# Shaping a minibinder against a Panacea domain protein

The target is an antitoxin SocA-like Panacea domain-containing protein from Sulfolobales.

Target sequence: MGNIDIALSVLKYAKPDLRLDIKNSFDDRLRLQKYVFIMEKLGLNLGYDFNEYLRGPYSPGLAMDYYGNADTVKELKISRELTNEERKVAEKMKEIVELTPTELEALSYVLLKGWLCDDDALVNVGFYKPHLTVNEVERAIGVGRRVLGCK

Starting binder sequence: MLEEMKKIVEKNIKELKKMIKKVQDPKLKALMESLLGASENSEGNEDDLEEFIIVYSALAKEFKKDKASQ

Predicted starting complex, target first:
Amino acid sequence: MGNIDIALSVLKYAKPDLRLDIKNSFDDRLRLQKYVFIMEKLGLNLGYDFNEYLRGPYSPGLAMDYYGNADTVKELKISRELTNEERKVAEKMKEIVELTPTELEALSYVLLKGWLCDDDALVNVGFYKPHLTVNEVERAIGVGRRVLGCK
Amino acid sequence: MLEEMKKIVEKNIKELKKMIKKVQDPKLKALMESLLGASENSEGNEDDLEEFIIVYSALAKEFKKDKASQ
Repeated sequence: MGNIDIALSVLKYAKPDLRLDIKNSFDDRLRLQKYVFIMEKLGLNLGYDFNEYLRGPYSPGLAMDYYGNADTVKELKISRELTNEERKVAEKMKEIVELTPTELEALSYVLLKGWLCDDDALVNVGFYKPHLTVNEVERAIGVGRRVLGCK
Repeated sequence: MLEEMKKIVEKNIKELKKMIKKVQDPKLKALMESLLGASENSEGNEDDLEEFIIVYSALAKEFKKDKASQ
């Protein structure tokens, strides 16, 4: 199990009015999964194991944590201060939390496959994820390159 | 693929209900009941079915650990 309290603290800092109704909304469960995956890609050690599933990276351990804490997750009822490292990640997450669910899926998939900085990332995503529009994938890659950087 | 997933989920729901009756750890029982409730609100599309299968598999592993510790 990872540390969901750290993840919720980062989200509360990034978007204090964020609401995630994980009991009733698949889209909100998808968003939480992808937010935490991206936090780990940004360098936070949260301890979740992500595998590739139909909608991209997914951690069953994270799912067990949020199902057990649904009310806390929904309202971001967490009261702790961020460390300096956590705050740096939370500042970067501010743009991530504004992505649509489909843009977020596209970005998380690109990151899972290691394609963020590849010239053919758009074509590859289109081949494996035909339900995502070119515009959604282009926007997601643009945000990802800005937020995470390319080497 | 969708029909195969529906059959798997139907079987898993039946097993989940049995596990809820047998599980001793109250935190694990609450998780199982939450997953069952979410399945009742499911639209039954491929995404919902895959999510249920993934989470059920993790809970089944935890149930085996709970049972072994008895």

Every structure and outcome here is a computed view of the interface, and none is a laboratory measurement.

## The edge of helix 2 and the face of helix 3

The first mutant examines A30K, in the binder's helix 2. Predicted binding to the target is enhanced by it. The alanine has no consistent partner, while the lysine just grazes target G68. Elsewhere, binder S34 gains a hydrogen bond to the backbone of target Y67, and binder D48 forms a salt bridge with target R29. Binder E51 also hydrogen-bonds to target Y67, while leaving target F26. The benefit may come more from these adjustments than from the lysine's own contact. This mutant becomes the current lead.

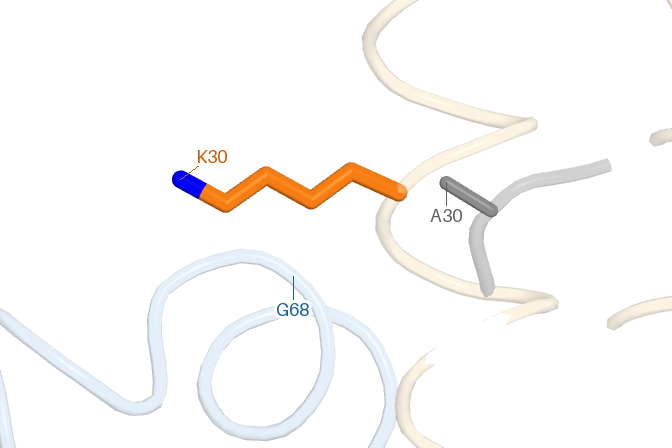
A30K beside target G68, with the old side chain in gray, the new one in orange and the target in blue. Each close-up shows one of several predicted models, with close polar atoms joined by dashes; the discussion ignores those that don't recur across predictions.

According to the prediction, D48I+I54Y makes the binder worse at holding the target. In the lead's helix 3, D48 pairs with target R29, and I54 rests against target Y53, Y58 and P60. The mutant cannot be placed reliably. Either the lost charge or the bulkier ring could be responsible, and neither change is kept.

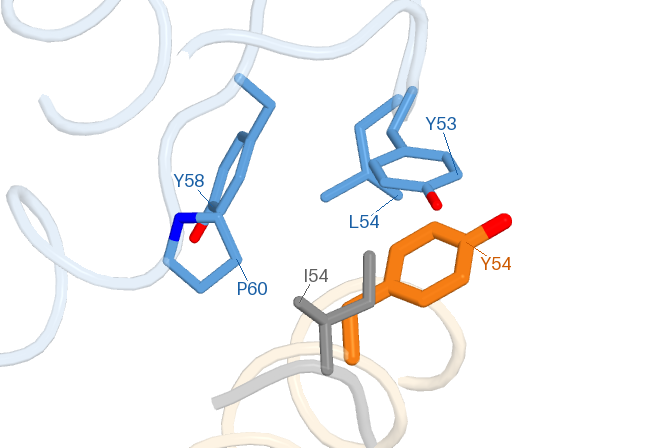
I54Y among target Y53, L54, Y58 and P60.

Owing to L31Y, the modelled complex weakens. Binder L31, in helix 2, lies against target M64 and Y67. Tyrosine brings a larger, rigid ring with a polar tip, which may fit poorly there, although the mutant has no dependable structure to confirm this.

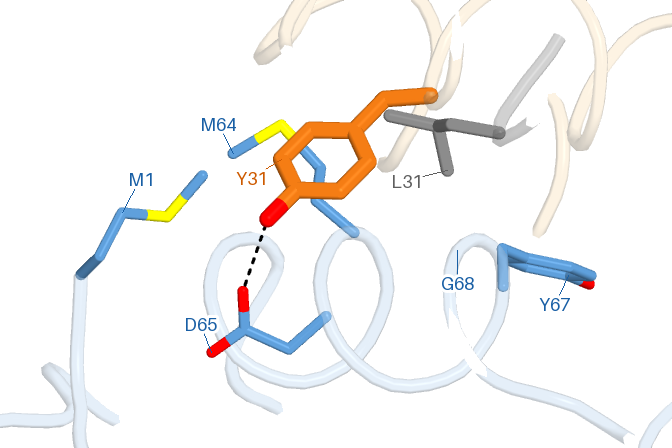
L31Y with target M1, M64, D65, Y67 and G68.

Mutant D47V+F52Y is predicted to be affinity-lowering. In the lead's helix 3, D47 contacts target F26 and forms a salt bridge with target R55, while F52 only brushes target R29 and Y67. The mutant's placement is uncertain. Valine is a relatively poor helix former and tyrosine adds a hydroxyl that needs a partner, but their effects cannot be separated.

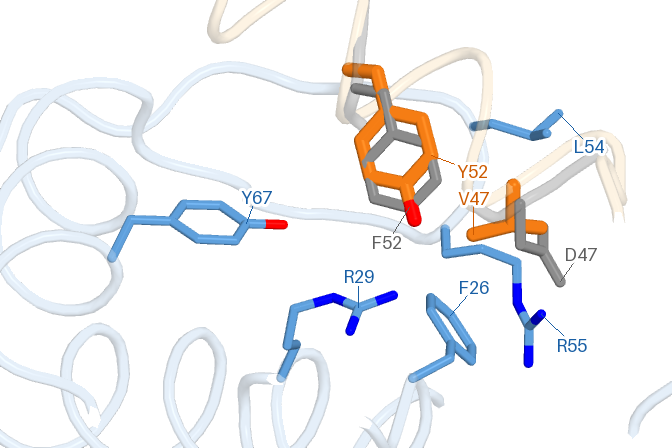
D47V+F52Y with target F26, R29, L54, R55 and Y67.

## Around target M64 and Y67

A58L appears beneficial to predicted binding. Binder A58, in helix 3, reaches only target M64, whereas leucine also meets target P60. Binder D48 gains contact with target F26, as does binder E50 with target Y53. The larger nonpolar side chain probably covers a hydrophobic patch that alanine leaves partly open. A58L joins A30K in the current lead.

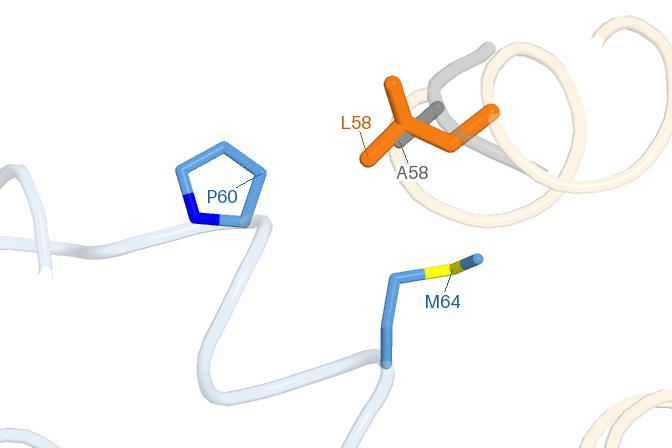
A58L beside target P60 and M64.

Here E51K+V55T is examined. Predicted binding is sharply diminished by it. In the lead's helix 3, E51 forms a salt bridge with target R29 and hydrogen bonds to target Y58, Y66 and Y67, while V55 leans on target Y67. No reliable arrangement emerges for the mutant. Lysine would put a positive charge near an arginine, and threonine would make a nonpolar contact more polar, so either could contribute.

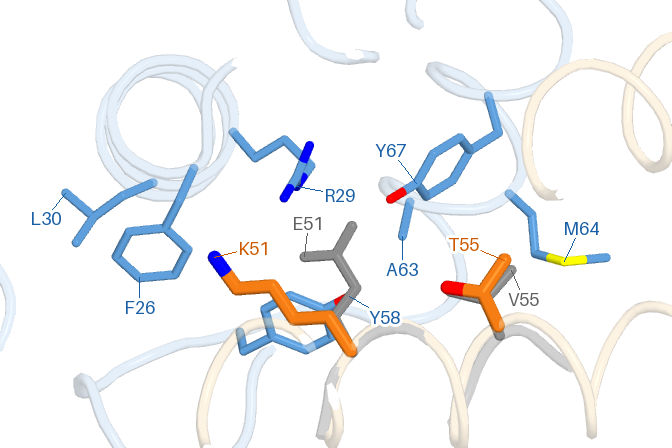
E51K+V55T laid onto the earlier design's pose, with target F26, R29, L30, Y58, A63, M64 and Y67.

According to the prediction, A38V makes the binder much worse at holding the target. At this helix 2 position, alanine and valine alike touch target K23 and Y67. Binder E51, however, loses its hydrogen bond to target Y66 and its packing against target Y67, and settles against target F26 and R29. Binder D48 loses touch with target F26. The site may be too tight to take a branched side chain without disturbing its neighbors.

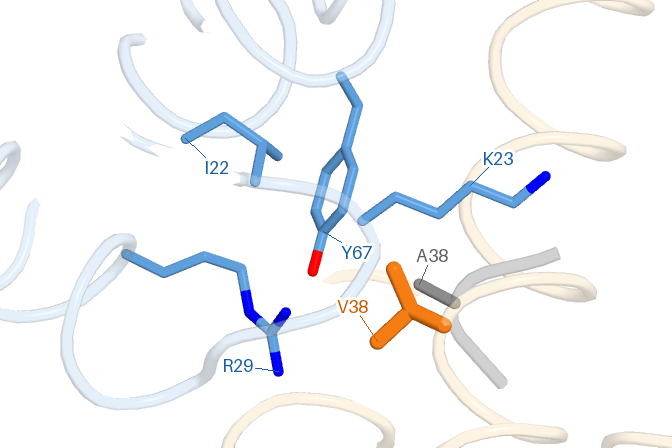
A38V with target I22, K23, R29 and Y67.

## The acidic stretch of helix 3 and its helix 2 neighbor

Owing to D47A, the modelled complex strengthens. Alanine stays against target F26 and R55 but gives up the salt bridge to that arginine, so the contacts alone do not explain the gain. Alanine favors a helix, and it may also spare the cost of partly burying a charge beside an aromatic ring. The current lead is now A30K+D47A+A58L.

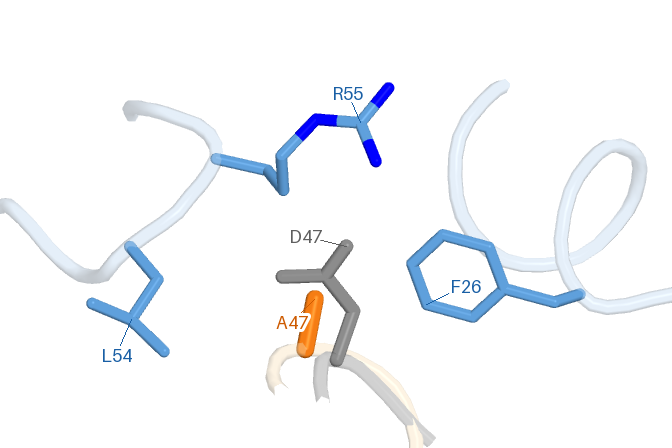
D47A with target F26, L54 and R55.

Mutant D48P is predicted to be strongly affinity-lowering. Binder D48 touches target F26 and pairs with target R29, whereas proline makes no lasting contact, and the whole binder shifts. Binder L31 moves from target G68 toward target P60 and A63, binder S34 loses its hydrogen bond to target Y67, and binder A38 leaves target K23. Besides removing the charge, proline may distort helix 3.

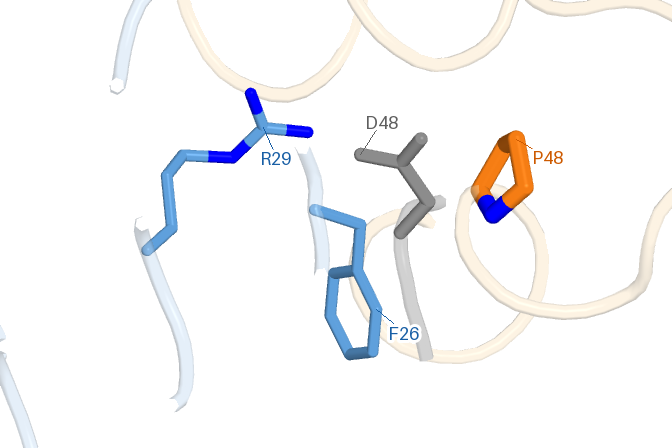
D48P beside target F26 and R29.

E50R+L59F appears highly detrimental to predicted binding. In the lead's helix 3, E50 lies along target Y53 and L54 and hydrogen-bonds to the latter's backbone, while L59 meets target M64. The mutant has no trustworthy placement, leaving it unclear whether the reversed charge, the larger ring or both are at fault.

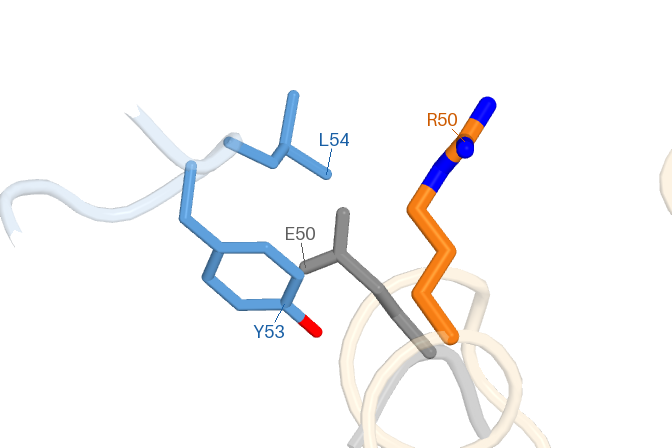
E50R beside target Y53 and L54.

Here L31M, in helix 2, is examined. Predicted binding is diminished by it. Methionine keeps leucine's contacts with target M64 and G68 but misses target Y67. Binder E51 also loses its hydrogen bond to that tyrosine, and binder I54 parts from target Y58. In this lead, the branched leucine may support the surrounding contacts better than a flexible chain does.

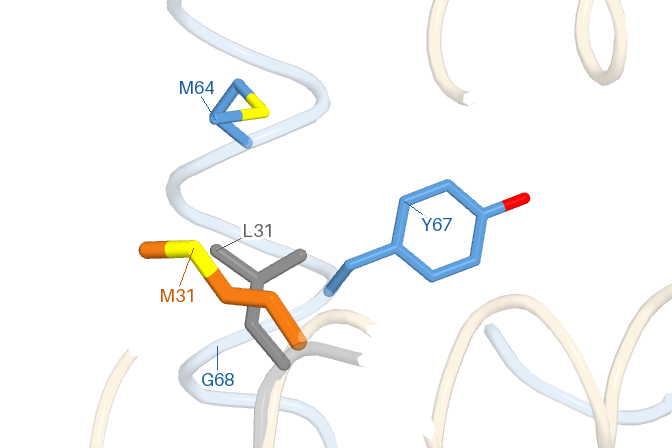
L31M with target M64, Y67 and G68.

According to the prediction, D48E makes the binder far worse at holding the target. Glutamate carries the same charge and still touches target F26, yet the salt bridge to target R29 disappears, and binder A38 loses target K23. Together with the isoleucine and proline mutants, this suggests that the position needs a negative charge held at aspartate's shorter reach.

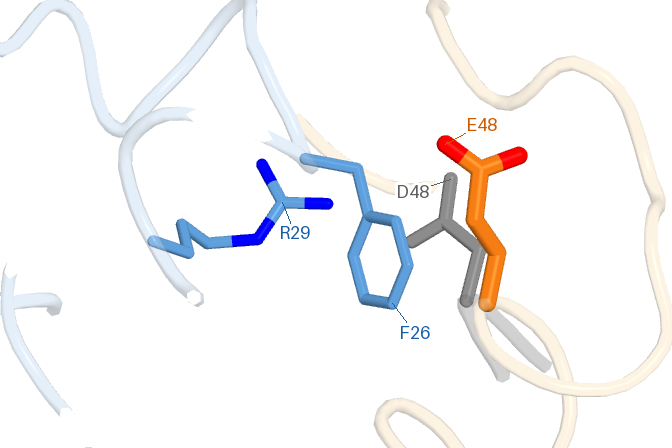
D48E beside target F26 and R29.

Owing to E50M+F52L, the modelled complex strengthens greatly. Binder M50 stays against target Y53 and L54, without glutamate's hydrogen bond to the backbone. Binder L52 lightly touches target Y67, whereas F52 has no regular partner in the lead. Binder S34 gains contact with target K23, and binder A47 with target L54. Meanwhile binder E51 loses its salt bridge to target R29 and its hydrogen bonds to target Y58 and Y66.

Methionine plausibly suits its largely nonpolar partners better than a carboxylate does, but neither change is tested alone, so the credit belongs to the pair. Both enter the current lead.

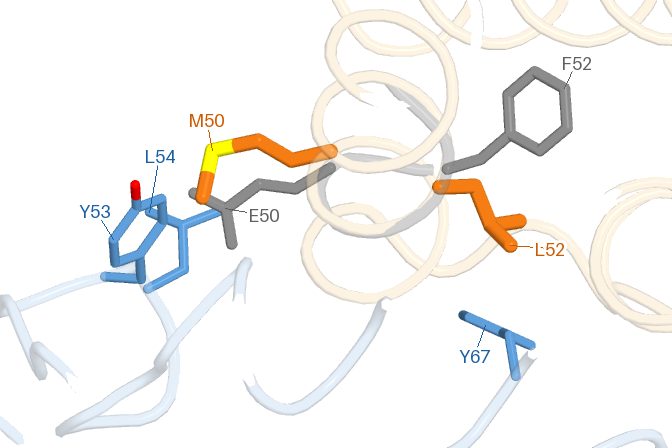
E50M+F52L with target Y53, L54 and Y67.

## Helix 2 against target Y67

Mutant L31M+S39M is predicted to be roughly affinity-preserving. Binder M31 again keeps target M64 and G68 and loses target Y67, while binder position 39 has no stable target contact with either side chain. New contacts of binder N41 with target N24 and binder L59 with target M64 may offset the loss. The lead stays as it is.

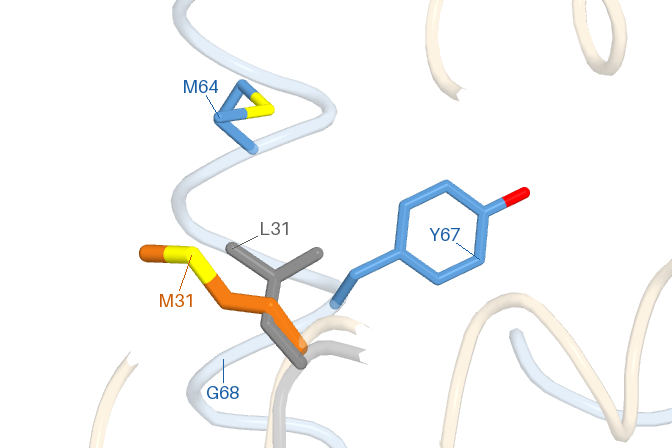
L31M beside target M64, Y67 and G68.

L35N appears severely detrimental to predicted binding. Binder L35 sits against target Y67, which the shorter, polar asparagine hardly reaches. Binder L59 gains contact with target M64, but this seems unable to make up for the lost nonpolar cover on the tyrosine ring.

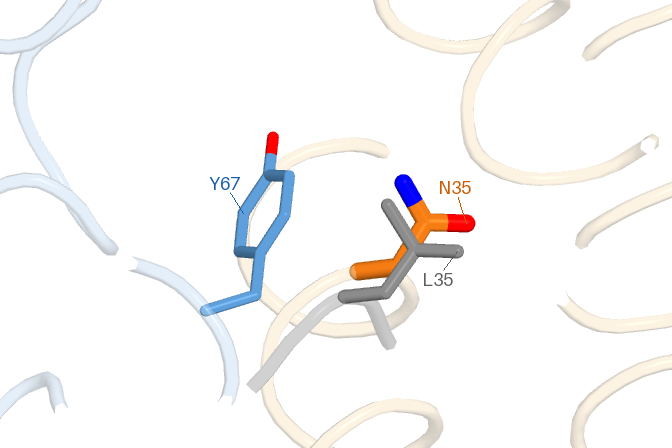
L35N beside target Y67.

Here L31F is examined. Predicted binding is diminished by it. Phenylalanine retains leucine's partners, target M64, Y67 and G68. Binder A38 and N41 even gain hydrogen bonds to the backbone of target K23, and binder E51 recovers its salt bridge with target R29. However, binder I54 and L58 both come away from target P60. As the tyrosine mutant also suggests, a ring here may be too bulky for both helices to sit well.

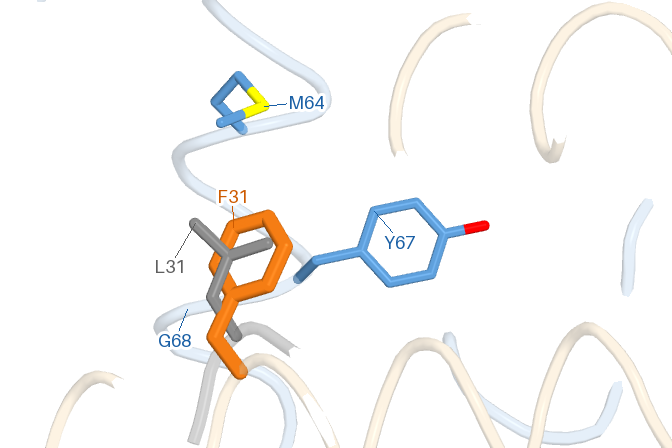
L31F with target M64, Y67 and G68.

According to the prediction, L31M alone makes the current lead about as good at holding the target as before. Contact with target Y67 is lost once more, target M64 and G68 remain in reach, and binder L59 picks up target M64. The same change is unfavorable in the earlier lead, so its cost seems to depend on the surrounding sequence. Leucine is retained.

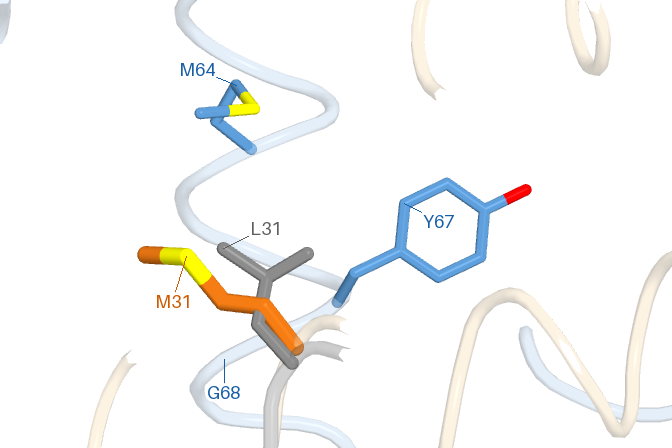
L31M among target M64, Y67 and G68.

Owing to L35Q, the modelled complex weakens greatly. Binder L35 rests on target Y67, and with glutamine the binder can no longer be positioned with confidence. Since the longer amide fares badly just as asparagine does, polarity is a likelier problem than reach.

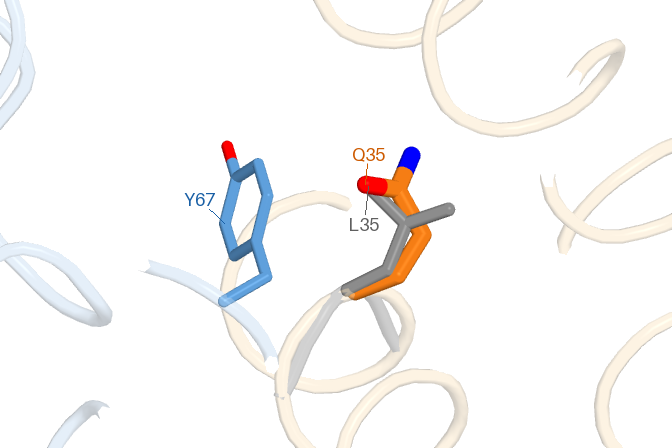
L35Q laid onto the earlier design's pose, beside target Y67.

## The interface as a whole

The best design in the series is A30K+D47A+E50M+F52L+A58L. Its predicted binding is far better than that of the start, and its interface is modelled with confidence.

Final binder sequence: MLEEMKKIVEKNIKELKKMIKKVQDPKLKKLMESLLGASENSEGNEADLMELIIVYSLLAKEFKKDKASQ

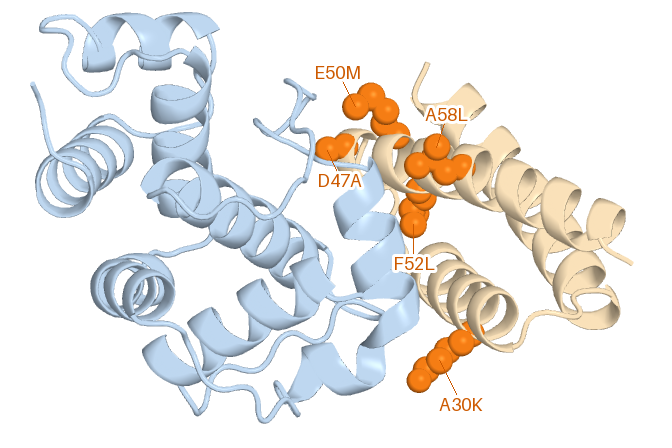
The whole final complex, with the target in pale blue, the binder in pale orange and the side chains that differ from the start as orange spheres.

On binder helix 2, the predictions favor a close, mostly nonpolar fit around target Y67. That means leucine at 31 and 35, a small alanine at 38, and S34 hydrogen-bonding to the tyrosine's backbone. Methionine at 31 is at best neutral. Lysine is favored over alanine at 30, though it scarcely meets the target.

On binder helix 3, they favor alanine at 47 against target F26, L54 and R55, and aspartate at 48 to pair with target R29. Binder M50, tested only together with L52, covers target Y53 and L54. Binder I54, V55 and L58 extend this nonpolar face across target P60, Y67 and M64.

The predictions argue against aromatic rings at binder position 31, polar amides at 35, valine at 38, and replacing D48, even with glutamate. Positive charges at 50 or 51 also warrant caution, although each is seen only alongside a second change.